# Reading a nanobody interface on a charged helical surface

How does a binder grip a surface crowded with charges of both signs? The target, a zinc transporter from a Deltaproteobacteria bacterium (possibly just one domain), offers helices where glutamates mix with arginines and lysines. These side chains have charged tips and hydrocarbon stems, so a binder has both electrostatics and packing to satisfy.

Target: MSDNAGGSHRHHHNHHHEHSHSHGEMSVRDKLEKLLDHWQHHNEDHAKSFEDWEKRAREEGLEDVARALAKAAELTREINAELSEALEKIKSK

Starting nanobody: DVQLVESGGGLVQAGGSLRVSCAASGRTKYLATMGWFRQAPGKEREFVAAINLSSGSTYYADSVKGRFTISRDSAKNTVYLQMNSLKPEDTAVYYCAATYIASRYYSAEESSYKYWGQGTQVTVSS

Folding the sequences together gives this model.
């Protein structure tokens, strides 16, 4: 029965993908909390990379590129400020 | 969304010392650099000192190097400027500023700073 079983052995176990079944699965709230933390770390890595390459670009005389990279790092950290606020809001509920 | 409040300014005799502080509040987590600028009467605002909030690296204008020290208390999002061997030429309004830019090259540029305090007056009498 695996034709639908891919589908139909979804049977029942009881259907599926319920948060109350969640011995092995995280709730949406728990997933968001982890994602909001993960995205911040990932974005900070990008911001640091932008600034590393800003220095390299400036050393090559590419001043306009360097300023754009510094601006990109700035904006990336502003994104993280929003993500951090969202994380605090989830934790306070 | 980020607020900066300076305190600690005042009147001091030449050769004396003074410490000013700046408390940052609001969405401060990802601020990368905080610094001090100053503006004397009739002059342009000029860079004094900056600190990278993550690494603790510090940067100074030549005119204050060796006399002023910037430091931080990252637990409270507060930076300090200890000003020693004060001269009448140090008389100015001192402004705290903050930015998401961590680049040391741009830390001395006024245009890099997104948030500014209202300033605190430091007067050095001779």
């Amino acid at each position: 029965m695996s034709d639908n079983a891919g589908g139909s052995h979804r049977h029942h176990h009881n259907h599926h993908h319920e948060h109350s079944h969640s011995h092995g699965e995280m709730s949406v709230r728990d997933k968001l909390e982890k994602l909001l933390d993960h995205w911040q770390h990932h974005n900070e890595d990008h911001a640091k990379s932008f600034e590393d390459w800003e220095k390299r670009a400036r050393e090559e005389g590419l001043e306009d590129v360097a300023r754009a990279l510094a601006k990109a790092a700035e904006l990336t950290r502003e994104i993280n400020a929003e993500l951090s606020e969202a994380l605090e809001k989830i934790k306070s509920k | 969304d980020v607020q900066l409040v300076e305190s600690g300014g005042g009147l001091v005799q030449a050769g004396g010392s003074l410490r000013v502080s700046c408390a940052a509040s609001g969405r401060t987590k990802y601020l990368a650099t905080m610094g001090w600028f100053r503006q004397a009467p009739g002059k342009e605002r000029e860079f004094v000192a900056a600190i990278n909030l993550s690494s603790g690296s510090t940067y100074y204008a030549d005119s204050v190097k060796g006399r002023f020290t910037i430091s931080r208390d990252s637990a409270k999002n507060t930076v300090y400027l200890q000003m020693n061997s004060l001269k009448p030429e140090d008389t100015a309004v001192y402004y705290c500023a903050a930015t998401y830019i961590a680049s040391r090259y741009y830390s001395a540029e006024e245009s890099s700073y997104k948030y500014w305090g209202q300033g605190t007056q430091v007067t050095v009498s001779s």

All structures and binding effects here are computed, not measured, and may be mistaken. Numbering runs sequentially along each chain, without an antibody scheme.

The nanobody initially meets the target through two loops, CDR1 and CDR3. Each candidate swaps nanobody residues in the current lead, at first the starting design, and is compared with that lead.

## 1. S55T

What does S55T, which adds a methyl group in CDR2, do?

Prediction: The candidate comes out about level, and the current lead stays. Neither serine nor threonine makes lasting contact with the target, which probably explains the tie.

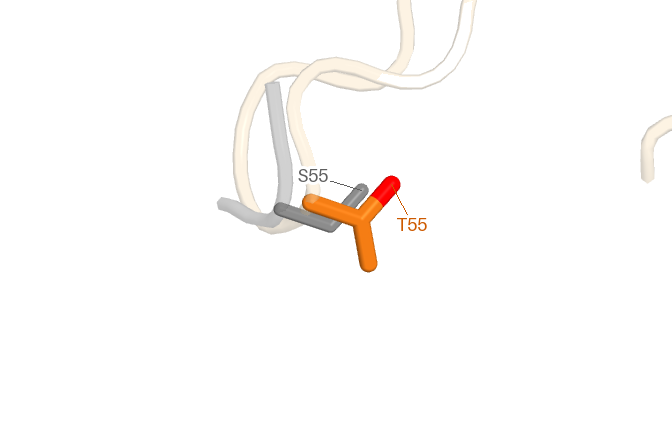
S55T has no target residue near enough to draw; in the close-ups, old side chains are gray, new ones orange and target residues blue. Throughout, dashed lines are the polar contacts of just the one model drawn; only those that persist from model to model count as bonds in the text.

## 2. Y30L+A32L

How does CDR1 fare with two leucines, Y30L+A32L?

Prediction: It underperforms badly in silico, with no reliable bound structure. Y30 hydrogen-bonds to target Q40 and lies against Q40, R77 and N80, while A32 grazes R77. Leucine lacks tyrosine's hydroxyl and flat ring, and might crowd position 32. Either swap could be responsible.

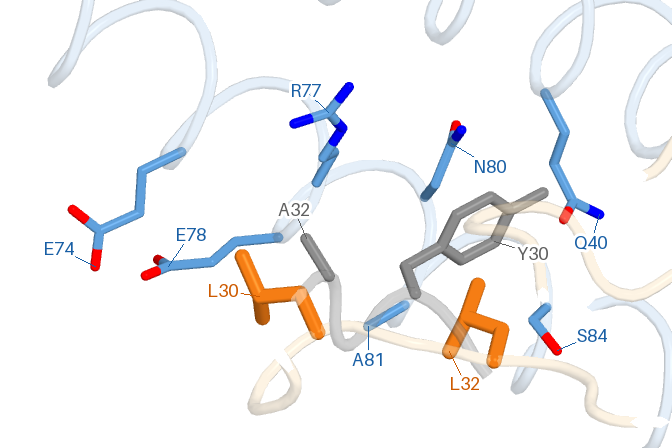
Y30L+A32L with target Q40, R77, N80 and neighbors.

## 3. Y30H+S103Y

What follows from Y30H in CDR1 together with S103Y in CDR3?

Prediction: The pair comes out far behind, and its placement is uncertain. Histidine keeps a ring but may fall short of target Q40. Tyrosine is much bulkier than S103, which hydrogen-bonds to target E54, so two polar contacts are at risk together.

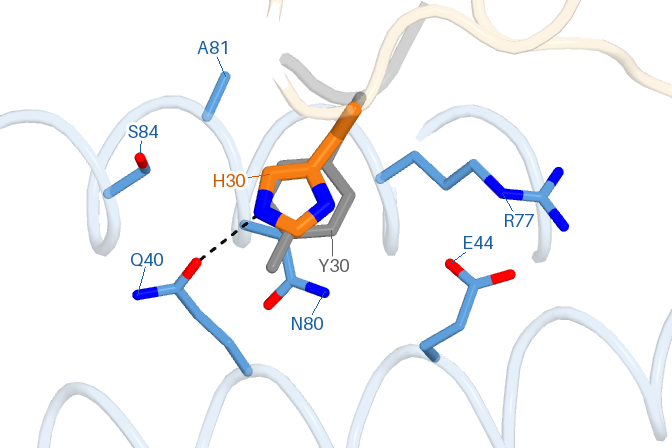
Y30H with target Q40, E44, R77 and N80.

## 4. R27N+Y30K

R27N+Y30K moves a positive charge along CDR1. With what result?

Prediction: A large setback in silico, without a trustworthy pose. R27 forms salt bridges with target E82 and E85, which neutral asparagine cannot make. Flexible lysine is also unlikely to reproduce the packing of the Y30 ring.

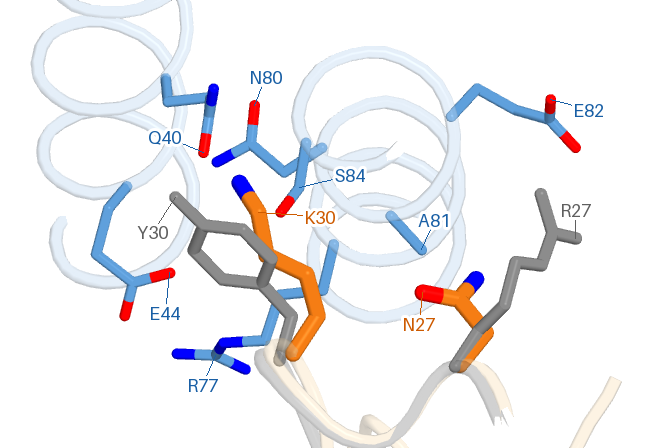
R27N+Y30K, laid onto the earlier design's pose, with target Q40, R77, N80 and E82.

## 5. M34R+S54D

How do the charges introduced by M34R in CDR1 and S54D in CDR2 affect the design?

Prediction: The candidate comes out ahead and becomes the current lead, carrying both swaps forward. Nanobody S54 has no steady partner, but D54 forms a salt bridge with target K48. Position 34 stays off the target, and nanobody K29 loses its hydrogen bond to target Q40. The new bridge plausibly helps, though neither swap is tested alone.

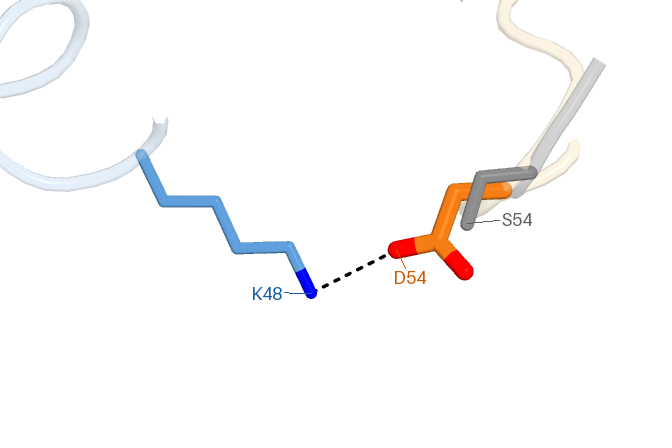
S54D with target K48.

## 6. Y105M+K114E

Where does Y105M+K114E leave CDR3?

Prediction: Far behind the current lead, with no dependable pose. Y105 rests against target R58, and K114 forms a salt bridge with target E78. Methionine removes the ring, while glutamate would set one negative charge against another. Both changes could hurt.

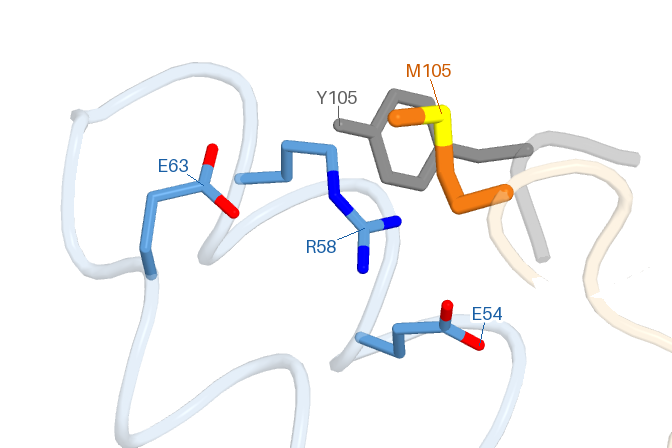
Y105M with target E54, R58 and E63.

## 7. Y30R+Y106G

What happens when Y30R+Y106G replaces a tyrosine in each contacting loop?

Prediction: The candidate underperforms heavily in silico and cannot be placed with confidence. Y30 engages target Q40 and N80. Y106 lies against target E54, A66, R67 and A70 and hydrogen-bonds to E63 and the R67 backbone. Glycine removes that side chain and may loosen the loop, but its share of the loss is unknown.

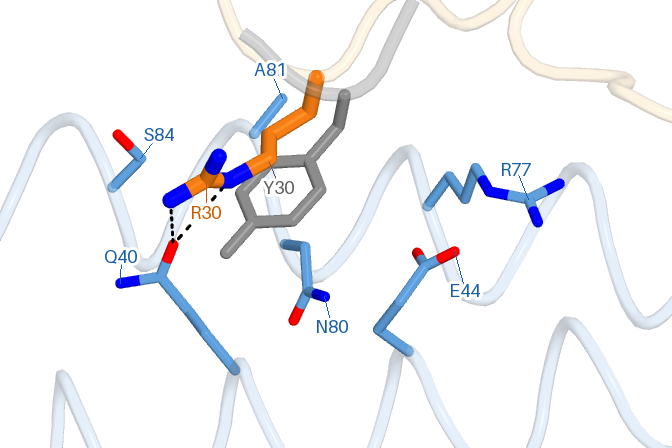
Y30R with target Q40, E44, R77 and N80.

## 8. Y106K

How does the single CDR3 swap Y106K compare?

Prediction: It comes out behind. Lysine only brushes target R58 and A70, giving up the tyrosine's packing and hydrogen bonds. Nanobody E109 loses its salt bridge to target R67, although Y30 gains contact with target E44. A positive charge probably sits poorly near the target's R58 and R67.

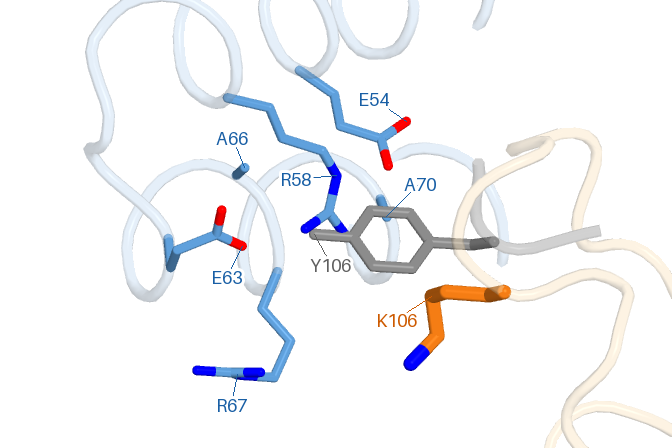
Y106K with target E54, R58, E63, R67 and A70.

## 9. Y30R+I101L

What is the effect of Y30R in CDR1 paired with I101L in CDR3?

Prediction: The candidate trails by a wide margin in silico. R30 still hydrogen-bonds to target Q40 and packs against N80 and A81, and L101 meets target E74 as isoleucine does. Elsewhere, three nanobody contacts disappear: A32 with R77, D54 with K48, and the Y100 backbone hydrogen bond to R77. K29 gains a salt bridge to target E88. Keeping the Q40 bond apparently cannot offset the wider disturbance.

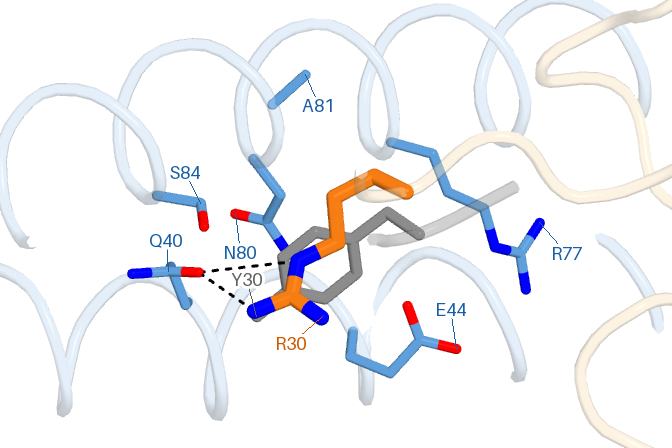
Y30R with target Q40, R77, N80 and A81.

## 10. Y100V+A102L

How does CDR3 respond to Y100V+A102L?

Prediction: It falls far behind, with no credible bound arrangement. Y100 spreads across target E74, R77, E78 and A81, an area valine is probably too small to cover. A102 hydrogen-bonds through its backbone to target E51, and a bulky leucine might obstruct that approach.

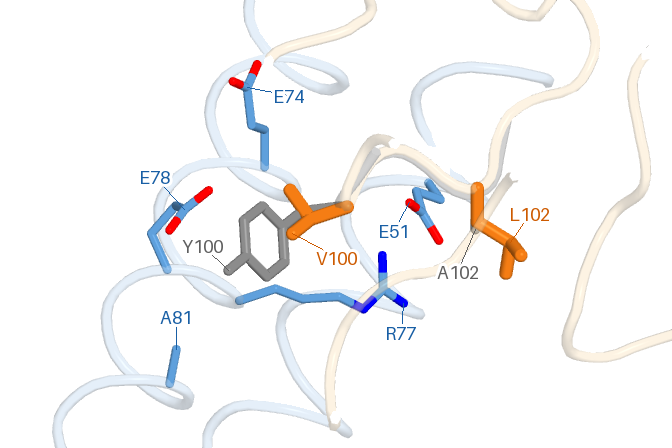
Y100V+A102L with target E51, E74, R77, E78 and A81.

## 11. I101S

I101S makes a hydrophobic CDR3 residue small and polar. How does it fare?

Prediction: It outperforms the current lead in silico and replaces it. Serine still touches target E74, and nanobody Y106 gains a hydrogen bond to target R58. A small neutral side chain may suit these charged surroundings better than a greasy one. The D54 bridge to target K48 disappears, so the modelled gain does not need it.

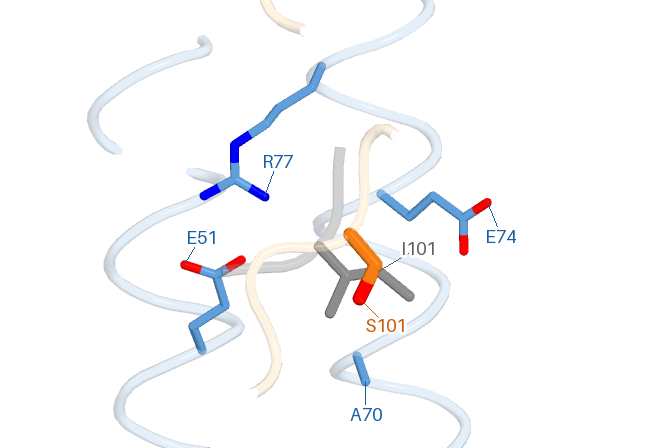
I101S with target E51, A70, E74 and R77.

## 12. Y106R+S112H

What do the CDR3 swaps Y106R+S112H bring?

Prediction: The candidate comes out behind. Y106 hydrogen-bonds to target R58, E63 and the R67 backbone, whereas R106 puts a like charge beside R67. Repulsion would fit the earlier lysine result. Position 112 only skims target E74 either way. The D54 bridge to target K48 returns and Y105 gains packing on target K55, without making up the deficit.

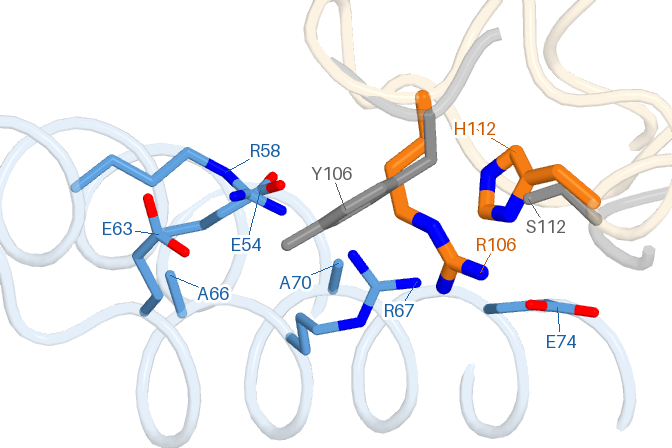
Y106R+S112H with target R58, E63, R67 and E74.

## 13. Y106V+S107A

How does Y106V+S107A, which removes two hydroxyls from CDR3, turn out?

Prediction: This candidate comes out ahead, and both swaps pass into the current lead. Valine gives up the tyrosine's hydrogen bonds and only lightly touches target E54, R58, R67 and A70. Position 107 has no steady contact before or after. Nanobody Y105 now also lies against target E54 and K55, while A32 loses its packing on target R77. A compact neutral neighbor may let Y105 settle, though the two swaps cannot be separated.

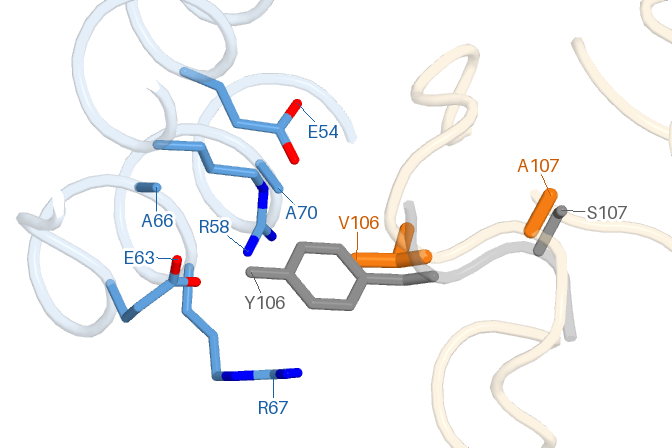
Y106V+S107A with target E54, R58, R67 and A70.

## 14. A32S+Y105L

What comes of combining A32S in CDR1 with Y105L in CDR3?

Prediction: The pair underperforms in silico. Serine, like alanine, just grazes target R77. Leucine keeps Y105's contacts with target K55 and R58 but loses E54. That suggests a broad ring covers these stems better, although the serine may also contribute.

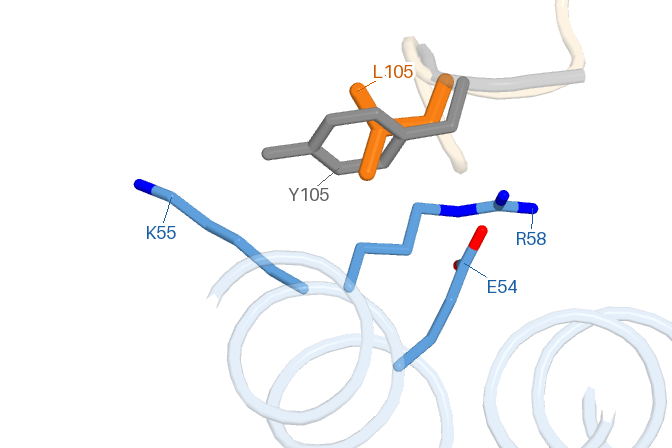
Y105L with target E54, K55 and R58.

## 15. Y100W+E109D

Y100W+E109D enlarges a ring and shortens an acid in CDR3. Where does it land?

Prediction: Behind the current lead. Tryptophan preserves the packing on target E74, R77, E78 and A81 and the backbone bond to R77. Aspartate loses E109's salt bridge to target R67, probably for lack of reach. Nanobody A32 regains packing on R77, but K114 stops packing on target E78 and approaches the like charge of target K71. The lost bridge is a plausible cause, though tryptophan is not cleared.

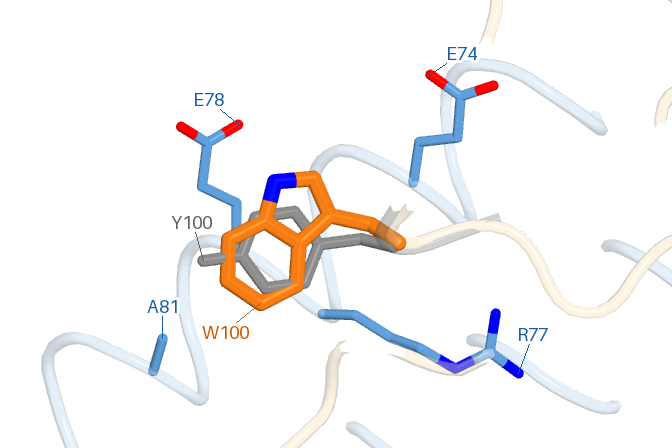
Y100W with target E74, R77, E78 and A81.

## 16. S103Y+Y105Q

What if S103Y+Y105Q shifts a tyrosine two places along CDR3?

Prediction: The candidate comes out far behind. Y103 packs against target E54, R58, R67 and A70 and hydrogen-bonds to R58, but the serine's bond to E54 is gone. Q105 retains only R58. Nanobody A102 loses its bond to target E51, E109 its bridge to R67, and K114 its packing on E78. Added CDR1 contacts with target E44 and R77 do not compensate for what looks like a displaced CDR3.

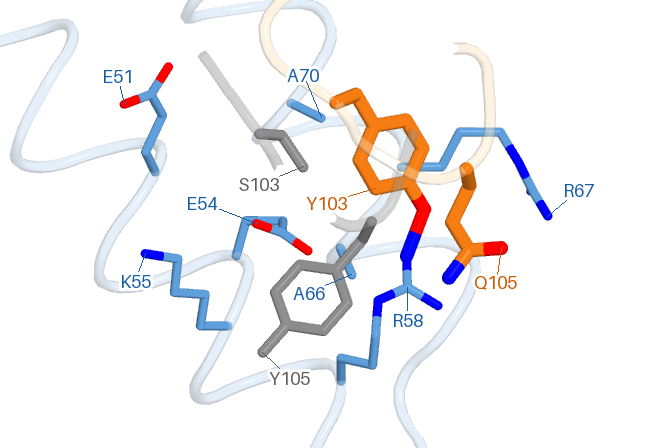
S103Y+Y105Q with target E51, E54, K55, R58 and R67.

## 17. K29F+Y100A

How does adding a ring to CDR1 and taking one from CDR3, K29F+Y100A, play out?

Prediction: It underperforms sharply in silico, leaving the pose unresolved. K29 is only in glancing contact with target Q40, A81 and S84, whereas Y100 covers the stretch from target E74 to A81. Losing that ring is the likelier cause, consistent with the earlier valine candidate.

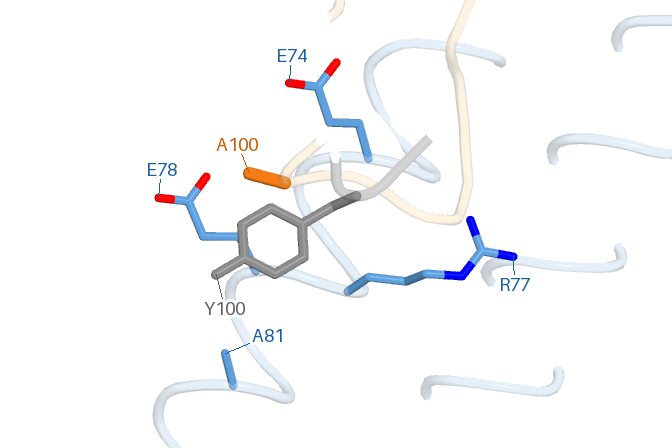
Y100A, laid onto the earlier design's pose, with target E74, R77, E78 and A81.

## 18. S101D

What does the lone CDR3 swap S101D do?

Prediction: It comes out far behind, with no convincing bound structure. S101 lightly touches target E51, E74 and R77. Aspartate could in principle pair with the arginine, but repulsion from the two glutamates probably dominates.

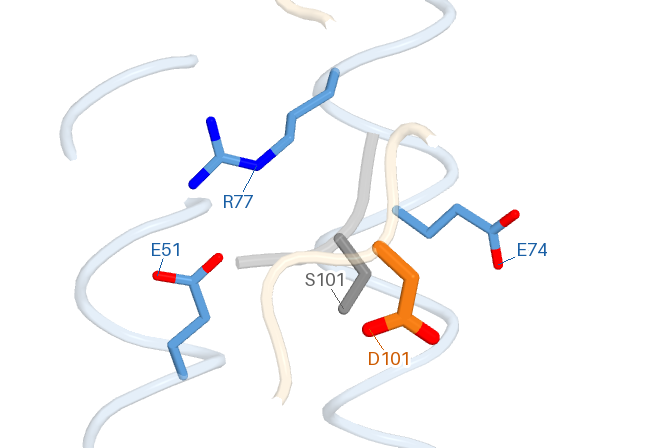
S101D with target E51, E74 and R77.

## What the target wants

The best design carries M34R+S54D+I101S+Y106V+S107A. It comes out far ahead of the start in the prediction, with a confidently modelled interface.

Final nanobody: DVQLVESGGGLVQAGGSLRVSCAASGRTKYLATRGWFRQAPGKEREFVAAINLDSGSTYYADSVKGRFTISRDSAKNTVYLQMNSLKPEDTAVYYCAATYSASRYVAAEESSYKYWGQGTQVTVSS

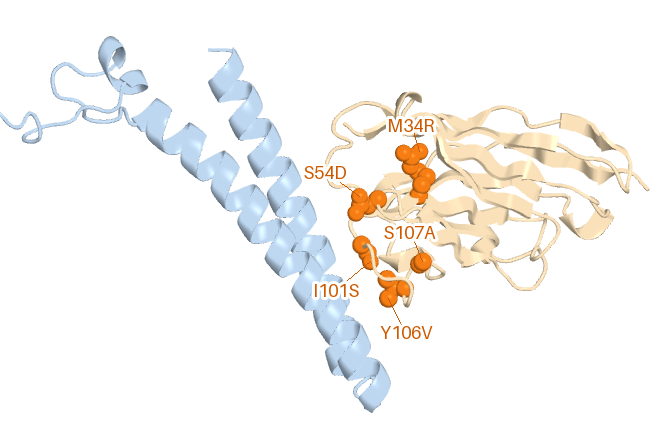
The whole final complex, with the target pale blue, the nanobody pale orange and side chains that differ from the start as orange spheres.

The predictions favor aromatic rings lying across the target's long polar side chains. Nanobody Y30 covers target Q40, R77 and N80 and hydrogen-bonds to Q40. Y100 covers target E74, R77, E78 and A81, and Y105 covers target E54, K55 and R58. Every candidate replacing one of these falls behind, though each also carries a second swap.

Around the rings, the models favor matched charges with enough reach: nanobody R27 against target E82 and E85, E109 against R67, and K114 against E78. Within CDR3 they favor small residues, with the A102 backbone bonded to target E51, S103 bonded to target E54, and a neutral serine at 101. Position 106 can do without its ring, as compact valine alongside A107 shows.

The predictions argue against a negative charge at nanobody position 101 and a positive one at 106. With less certainty, they also disfavor bulk at 102 or 103 and swaps that remove, shorten or reverse the paired charges.